# Sequential mutation of a nanobody against a MazG domain

The target is a bacterial MazG nucleotide pyrophosphohydrolase domain-containing protein, and the sequence studied may be one domain of it. MazG-type enzymes hydrolyse nucleoside triphosphates.

Target sequence: MTDDALRQAADTMRTVRERCAWTRTIDHRDLVPYLVEESAEVIDAVESGTRADLREELGDLLWQVLFHAEIAAGDPDDPFDIDDVARGLTEKMVRRHPHVFADAVASTPE

The binder is a nanobody, numbered sequentially along the chain shown rather than by an antibody scheme.

Starting design: QVQLQESGGGLVQAGGSLRLSCAASGNISDIIVLGWYRQAPGKEREFVAAINQSGNPAYADSVKGRFTISRDNAKNTVYLQMNSLKPEDTAVYYCASLFKGYWGQGTQVTVSS

A model of the two together, with the target as the first chain:
């Protein structure tokens, strides 16, 4: 069993698009109503659901991100993939938290 | 919830044509991707065709060139034009809201040799 469940989720999404013909007709615009709906499901889980409900709805949100990235990876003109998305997030988070990452010279003990 | 109502099934001779219709109702997210699955006796339900709101279709290899899917977004109705029918196309055809995983009651298509 691999410990990289995030990579496994990404690989699973790619396999679904390879094996399920109709998923290849889905574009970014098609996913927008599902993203809105899933955001509401997460809110409901937080406000009145169980921890199991929240875990499930967060998975459904993650699925949306993975789906968008797979669509983008197939763009013939300007492709990007889930690794590009994750790299950009990492770079942004590191830059915005200089006090956490040791290259921040602006931190003073005061 | 989504409602899916199929029509247009029947008995037809090999080489003939049928046009299936499916009226769908529900939220926008229920009708974004509509299409058809079919199930022959003793076999697994299989994908036939799908179409998104922009009119982009997908087909199973076994029906490409013979079947055409289309939709009328004003009526939320999807159509499956089935030409050059073969006995192997005999099945119950289910209208589906594919992204949500809902199926209708099905309509029988029987192709006699």
């Amino acid at each position: 069993m691999t410990d990289d469940a995030l990579r496994q989720a990404a690989d699973t999404m790619r396999t679904v698009r390879e094996r399920c013909a109709w998923t290849r007709t889905i574009d970014h615009r098609d996913l927008v109503p599902y993203l809105v709906e899933e955001s509401a499901e997460v809110i409901d889980a937080v406000e009145s659901g169980t921890r199991a409900d929240l875990r499930e709805e967060l998975g459904d949100l993650l699925w949306q991100v993975l789906f968008h990235a797979e669509i983008a990876a197939g763009d013939p003109d300007d492709p990007f993939d889930i690794d590009d998305v994750a790299r950009g997030l990492t770079e942004k988070m590191v830059r915005r938290h200089p006090h956490v990452f040791a290259d921040a010279v602006a931190s003073t003990p005061e | 919830q989504v409602q899916l109502q199929e029509s247009g099934g029947g008995l037809v001779q090999a080489g003939g044509s049928l046009r299936l219709s499916c009226a769908a109702s529900g939220n926008i997210s229920d009708i974004i991707v509509l299409g058809w699955y079919r199930q022959a006796p003793g076999k697994e339900r299989e994908f036939v065709a799908a179409i998104n709101q922009s009119g982009n279709p997908a087909y199973a290899d076994s029906v490409k060139g013979r079947f055409t899917i289309s939709r009328d977004n004003a009526k939320n109705t999807v159509y499956l034009q089935m030409n050059s029918l073969k006995p192997e196309d005999t099945a119950v055809y289910y209208c589906a809201s594919l992204f949500k995983g809902y199926w209708g009651q099905g309509t029988q298509v029987t192709v006699s040799s």

The starting design sits on a largely helical surface that mixes greasy and acidic residues. At its centre is target W22, which meets V33 of CDR1, F47 of the framework, A50 of CDR2, and L98 and F99 of CDR3. F99 also reaches target L31, Y34 and F67. Around this core lie polar contacts: S29 hydrogen-bonds to target E37, K100 forms a salt bridge with the same glutamate, and N52 hydrogen-bonds to target D30 and to the backbone of target T25. I28 packs against target P33, I32 against target D30 and Y34, and A58 against target A21.

All structures and all changes in binding described here are predicted, not measured. Whether any of these sequences binds in reality is unknown. Each mutant is compared with the parent sequence, meaning the best design so far.

## 1. Mutant L98T

Following L98T, the target is predicted to be bound worse than by the parent sequence, which stays as it is. Residue 98 lies in CDR3, where the parent leucine packs against target W22. The mutant's modelled pose is too uncertain for its new contacts to be read. A likely reason for the loss is that threonine is smaller and more polar than leucine, and so a poorer partner for a tryptophan.

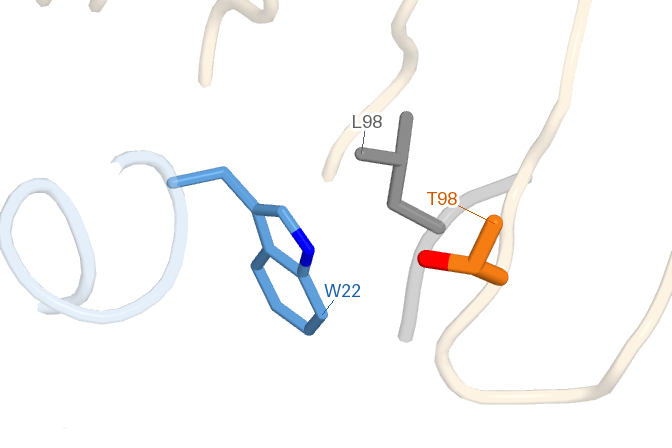
Close-up of L98T laid onto the pose of the starting design, with the old side chain in gray, the new one in orange and target W22 in blue. In every panel, a dashed line is a polar contact in that particular model; the text counts only contacts that most of the models share.

## 2. Mutant S29R, V33A

The binder bearing S29R and V33A is predicted to underperform the parent sequence and is not carried forward. Both residues are in CDR1. In the parent, S29 touches target Y34 and hydrogen-bonds to target E37, while V33 packs on target W22 and I26. No reliable pose is available for the mutant. Arginine's positive charge should not in itself offend a glutamate, so the smaller alanine at position 33 may be part of the problem, but the pair cannot be separated.

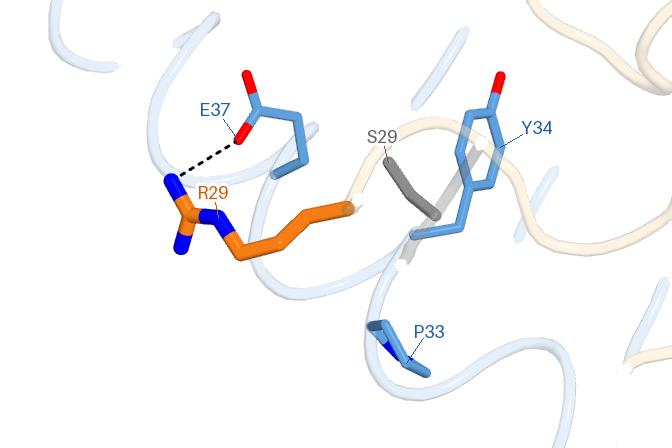
Close-up of S29R with target residues P33, Y34 and E37.

## 3. Mutant S29Q, L98F

Against the parent sequence, S29Q together with L98F likely loses on binding, and the parent is retained. S29 is the CDR1 residue bonded to target E37, and L98 is the CDR3 leucine against target W22. The model does not place the mutant with confidence. Phenylalanine is hydrophobic, so lost greasiness cannot be the complaint at position 98; its larger, flatter shape may fit less well, though the glutamine could equally be responsible.

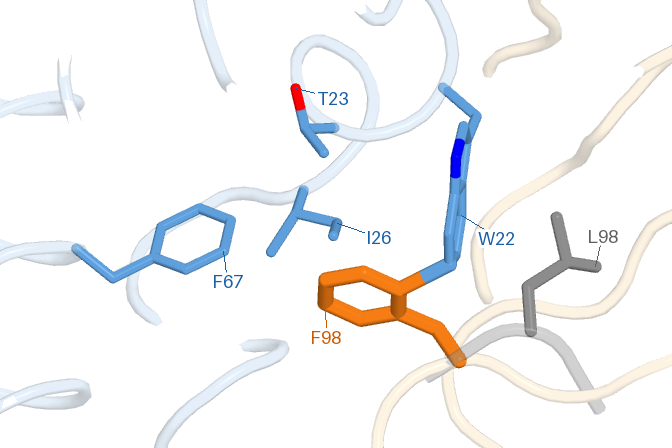
Close-up of L98F with target residues W22, T23, I26 and F67.

## 4. Mutant A58L, F99L

The sequence containing A58L and F99L is predicted to bind the target more loosely, so the parent sequence stands. A58, in CDR2, packs on target A21. F99, in CDR3, spans target W22, L31, Y34 and F67. The mutant's pose is again too uncertain to interpret. One mutation enlarges a small side chain and the other replaces an aromatic ring with a smaller aliphatic group; this result alone cannot say which one costs binding.

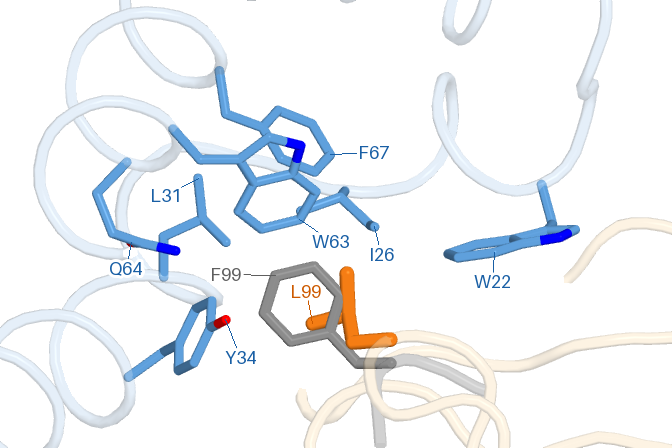
Close-up of F99L with target residues W22, I26, L31, Y34, W63, Q64 and F67.

## 5. Mutant N52A, F99L

Here N52A and F99L are examined together. Binding to the target is predicted to be enhanced by the pair, which becomes the new parent sequence. In CDR2, N52 gives up its hydrogen bonds to target D30 and the backbone of target T25, and A52 packs on T25 instead. Neighbouring residues take over the polar work: S54 hydrogen-bonds to D30 through both backbone and side chain, and the side chain of N56 bonds to the backbone of T25. In CDR3, L99 keeps target W22 and Y34 and gains W63. The gain may come from this exchange of partners, but it belongs to the pair. It also shows that F99L can be tolerated, which casts some suspicion on A58L in the previous mutant.

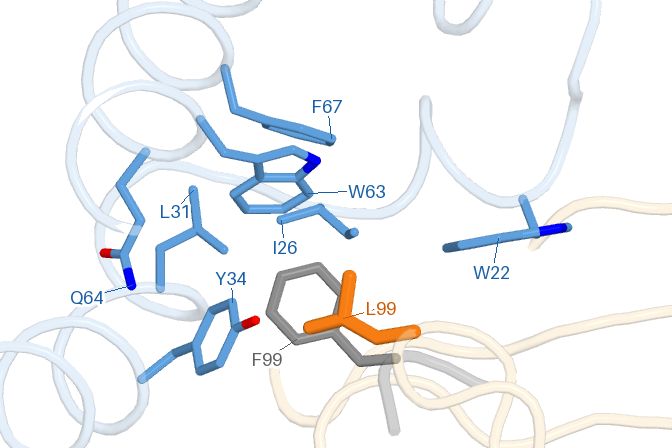
Close-up of F99L with target residues W22, I26, L31, Y34, W63, Q64 and F67.

## 6. Mutant S29A

With S29A in place, the binder is predicted to match the parent sequence, which is kept unchanged. The CDR1 serine loses its hydrogen bond to target E37, yet alanine still packs on target Y34 and E37. The binder's own D30 now lies close to E37, an unfavourable pairing of like charges. That binding holds level suggests that the serine's hydrogen bond contributes little overall.

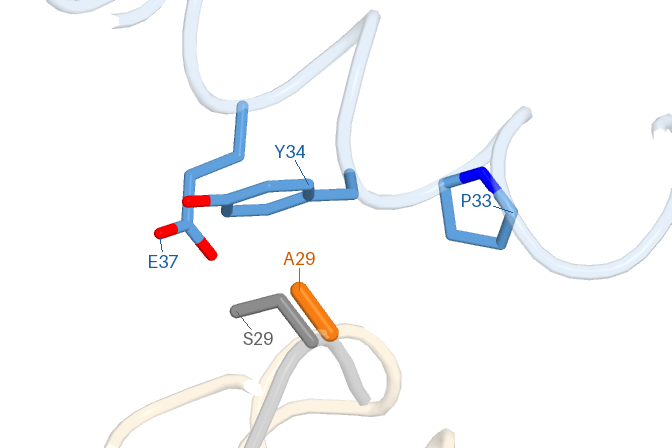
Close-up of S29A with target residues P33, Y34 and E37.

## 7. Mutant A52N, P57L

Following A52N and P57L, the target is predicted to be bound worse than by the parent sequence, which therefore remains. Both positions are in CDR2. N52 regains a hydrogen bond to the backbone of target T25, but the backbone of S54 lets go of target D30. Residue 57 makes only slight contact with T25 before and after. The recovered bond apparently does not repay what is lost, though P57L may also contribute.

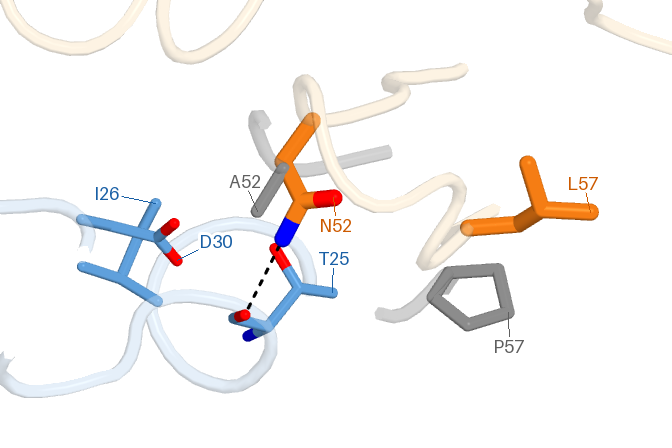
Close-up of A52N and P57L with target residues T25, I26 and D30.

## 8. Mutant L99G

The binder bearing L99G is predicted to underperform the parent sequence by a wide margin, and it is dropped. The CDR3 leucine packs on target W22, Y34 and W63, three aromatic residues. Glycine has no side chain to offer them. The mutant has no dependable pose, but the loss of this hydrophobic group is a sufficient likely reason, since nothing else is changed.

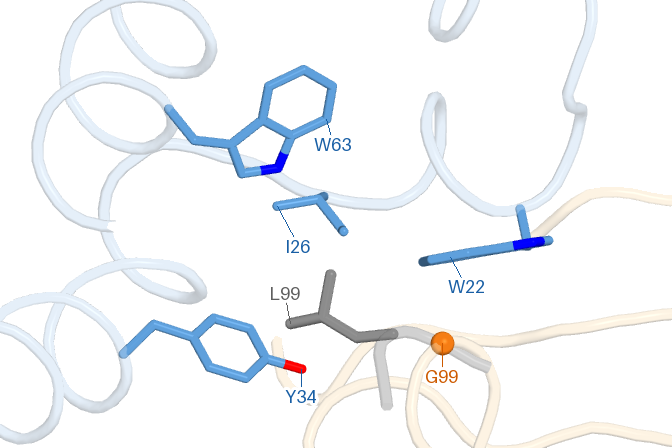
Close-up of L99G with target residues W22, I26, Y34 and W63.

## 9. Mutant A52V

Against the parent sequence, A52V likely loses on binding, and alanine stays at this CDR2 position. Valine still packs on target T25 and adds target D30, while N27 gains a hydrogen bond to target E37. In exchange, the S54 backbone loses its bond to D30, I32 no longer packs on D30, and A58 moves from target A21 to W22. The bulkier side chain seems to disturb its neighbours more than its own extra contact is worth.

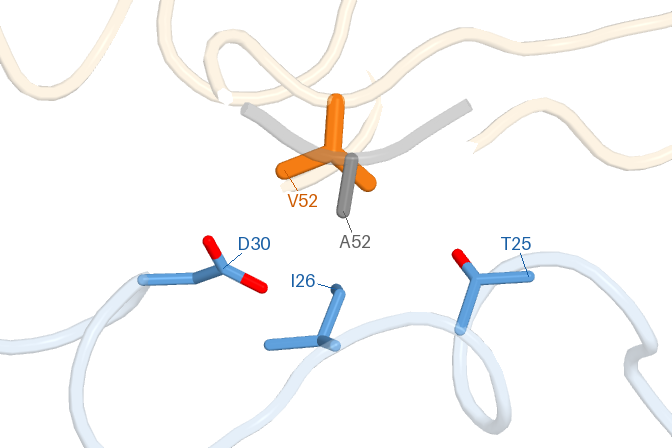
Close-up of A52V with target residues T25, I26 and D30.

## 10. Mutant S54R, L98Q

The sequence containing S54R and L98Q is predicted to bind the target far more loosely, and the parent sequence is unchanged. S54, in CDR2, hydrogen-bonds to target D30 through backbone and side chain; L98, in CDR3, packs on target W22. The mutant cannot be placed reliably. Polar glutamine is a poor substitute for leucine against tryptophan, in keeping with the earlier loss for L98T, but the share due to S54R remains unknown.

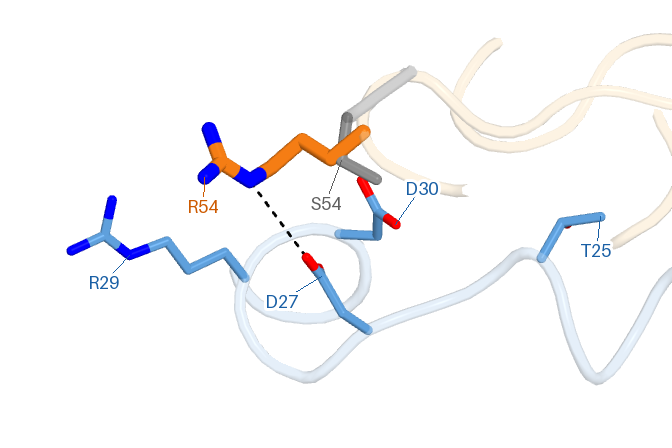
Close-up of S54R with target residues T25, D27, R29 and D30.

## 11. Mutant S29A, Q53L

Here S29A returns, now joined by Q53L. Binding to the target is predicted to be enhanced by the two, and they enter the parent sequence. A29 again packs on target Y34 and E37, with binder D30 near E37 as before. In CDR2, Q53 only grazes target D30; L53 grazes both D30 and target P33. Since S29A alone left binding level in this same background, the improvement appears to need Q53L, perhaps because leucine suits the nearby proline better than polar glutamine does.

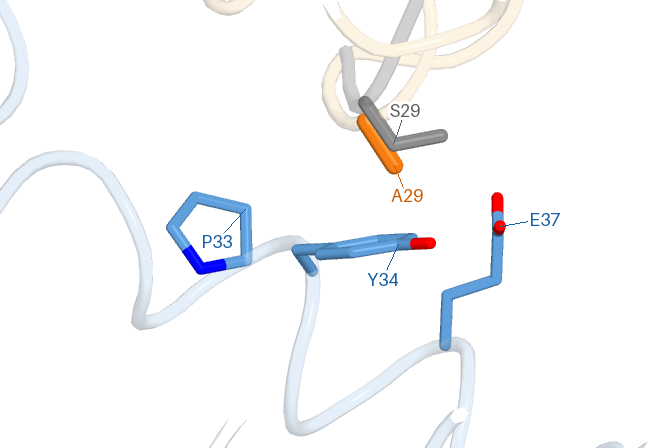
Close-up of S29A with target residues P33, Y34 and E37.

## 12. Mutant I32L, S54D

With I32L and S54D in place, the binder is predicted to fall far short of the parent sequence, which is retained. I32, in CDR1, packs on target D30 and Y34, and S54, in CDR2, hydrogen-bonds to D30. No trustworthy pose exists for the mutant. The likelier culprit is S54D, which brings a negative charge towards an aspartate, whereas I32L keeps a hydrophobic side chain of the same size; the two were not tested apart.

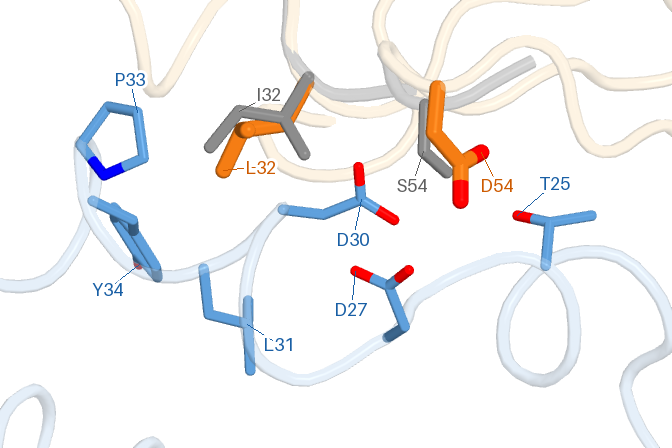
Close-up of I32L and S54D laid onto the pose of the earlier design, with target residues T25, D27, D30, L31, P33 and Y34.

## 13. Mutant I28W

Following I28W, the target is predicted to be bound worse than by the parent sequence, and isoleucine is kept. This CDR1 residue packs on target P33, and the tryptophan does the same. N27 even gains a hydrogen bond to target E37. The contacts therefore do not explain the loss; the much larger side chain may carry a cost they do not show.

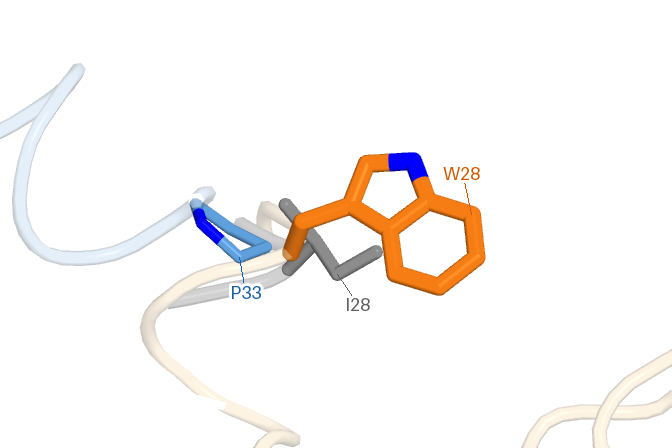
Close-up of I28W with target residue P33.

## 14. Mutant N27S, L53P

The binder bearing N27S and L53P is predicted to underperform the parent sequence, so neither mutation is kept. Residue 27, in CDR1, only brushes target E37 in either form. In CDR2, P53 packs on target D30 more firmly than L53 did, and the I28 backbone gains a hydrogen bond to E37. Against this, A29 loses its packing on E37 and I32 its packing on D30. Those losses may outweigh the gains, but the mutations cannot be ranked.

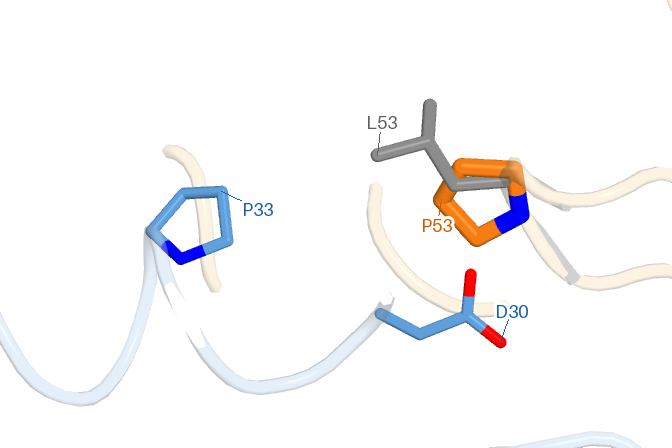
Close-up of L53P with target residues D30 and P33.

## 15. Mutant A29L, I32F

Against the parent sequence, A29L with I32F likely loses on binding, and heavily; the parent stands. Both CDR1 residues face target Y34, with A29 also touching target E37 and I32 touching target D30. The mutant's pose is not dependable. Both replacements are larger, so crowding is a plausible reason, without any indication of which matters more.

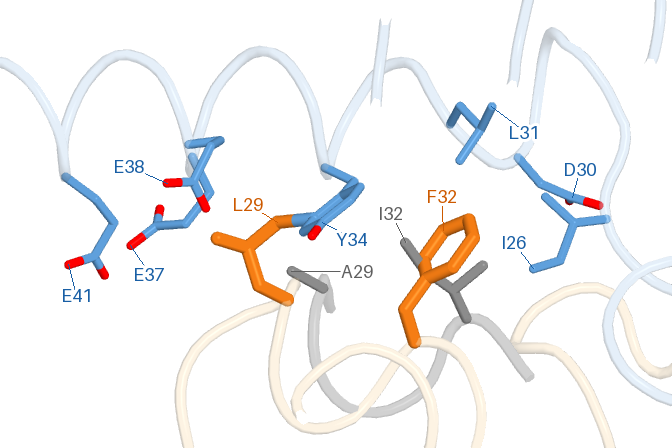
Close-up of A29L and I32F with target residues I26, D30, L31, Y34, E37, E38 and E41.

## 16. Mutant G101N

The sequence containing G101N is predicted to bind the target more tightly, and it becomes the parent sequence. Residue 101 is in CDR3, next to K100, but neither glycine nor asparagine holds a steady contact with the target. The contacts thus offer no explanation. An indirect effect, such as a less flexible loop once glycine is gone, is possible but unproven.

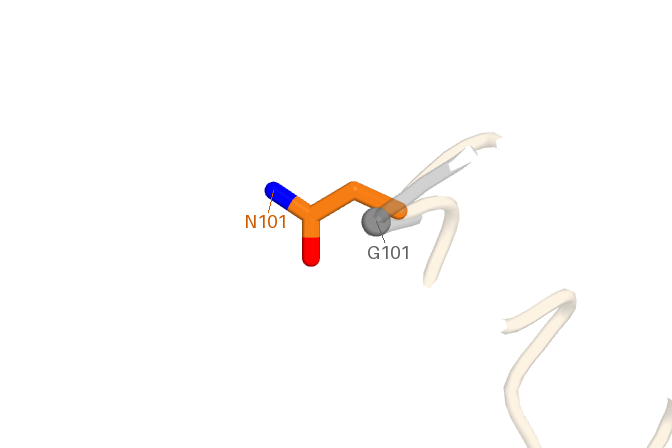
Close-up of G101N, where no target residue is near enough to be drawn.

## 17. Mutant A29G, I32V

Here A29G and I32V are examined. Binding to the target is predicted to be diminished by them, and the parent sequence is kept. In CDR1, G29 retains only faint contact with target P33, Y34 and E37, while V32 still packs on target D30 and Y34. In CDR3, K100 switches its salt bridge from E37 to target E38. Both new side chains are smaller, so reduced hydrophobic contact is a reasonable, shared explanation.

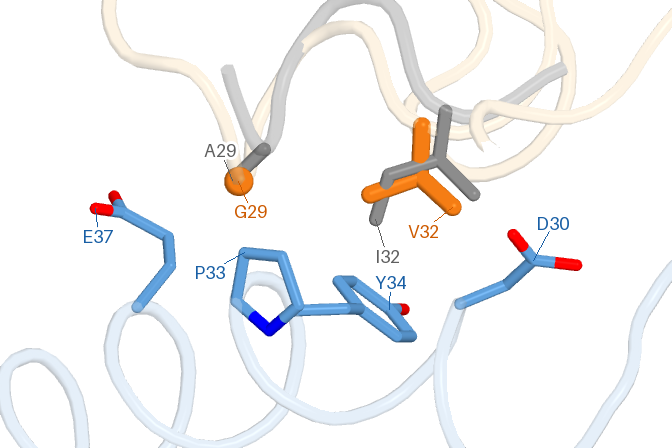
Close-up of I32V and A29G with target residues D30, P33, Y34 and E37.

## 18. Mutant I31L

With I31L in place, the binder is predicted to match the parent sequence, which is left as it is. Residue 31 lies in CDR1 but makes no steady contact with the target as either isoleucine or leucine. Exchanging two hydrophobic side chains of equal size away from the interface would be expected to change little.

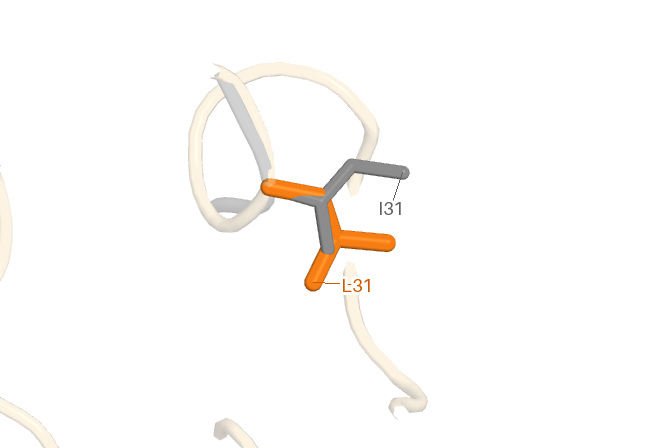
Close-up of I31L, where no target residue is near enough to be drawn.

## The final design

The best design is the parent sequence that emerged from G101N. It differs from the start by S29A, N52A, Q53L, F99L and G101N, and is predicted to bind far better than the starting design, with moderate confidence in its modelled interface.

Final design: QVQLQESGGGLVQAGGSLRLSCAASGNIADIIVLGWYRQAPGKEREFVAAIALSGNPAYADSVKGRFTISRDNAKNTVYLQMNSLKPEDTAVYYCASLLKNYWGQGTQVTVSS

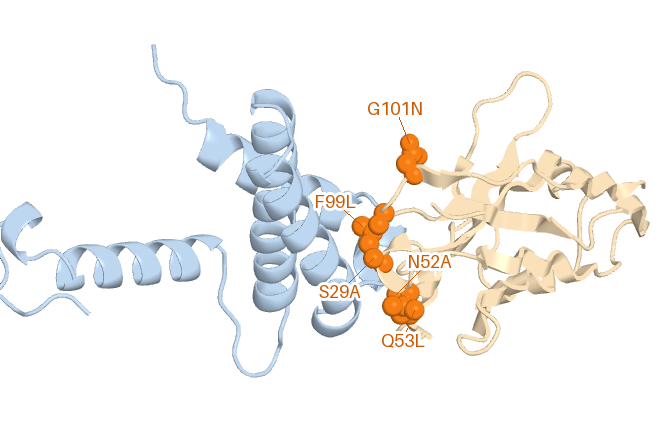
The whole final complex, with the target in pale blue, the binder in pale orange and the side chains that differ from the start as orange spheres.

## What this target wants from a binder

The predictions favor a hydrophobic centre over target W22. Leucine is the best choice tried at position 98: threonine alone loses, and phenylalanine and glutamine lose in company. At position 99, leucine belongs to a winning pair and glycine is strongly disfavored. V33, F47 and A50 complete this centre, though the last two were never varied.

Around target T25 and D30, CDR2 seems to want a small residue at position 52, where alanine fares better than valine, and a hydrogen-bonding serine at position 54. Arginine and aspartate at 54 both accompany large losses, but never alone. Leucine at 53 is favored alongside A29.

In CDR1, position 29 accepts serine or alanine equally, while the larger and smaller replacements tried there all lose in pairs. Isoleucine is best kept at 28, and also at 32, where every alternative was tested with a partner. K100 offers a positive charge to target E37 and is sensibly preserved, though it was not tested.

What to avoid, then, is polarity against W22, a missing side chain at 99, and added bulk where a small residue already fits. G101N is a reminder that a favorable mutation need not touch the target, and that contacts alone do not explain every prediction.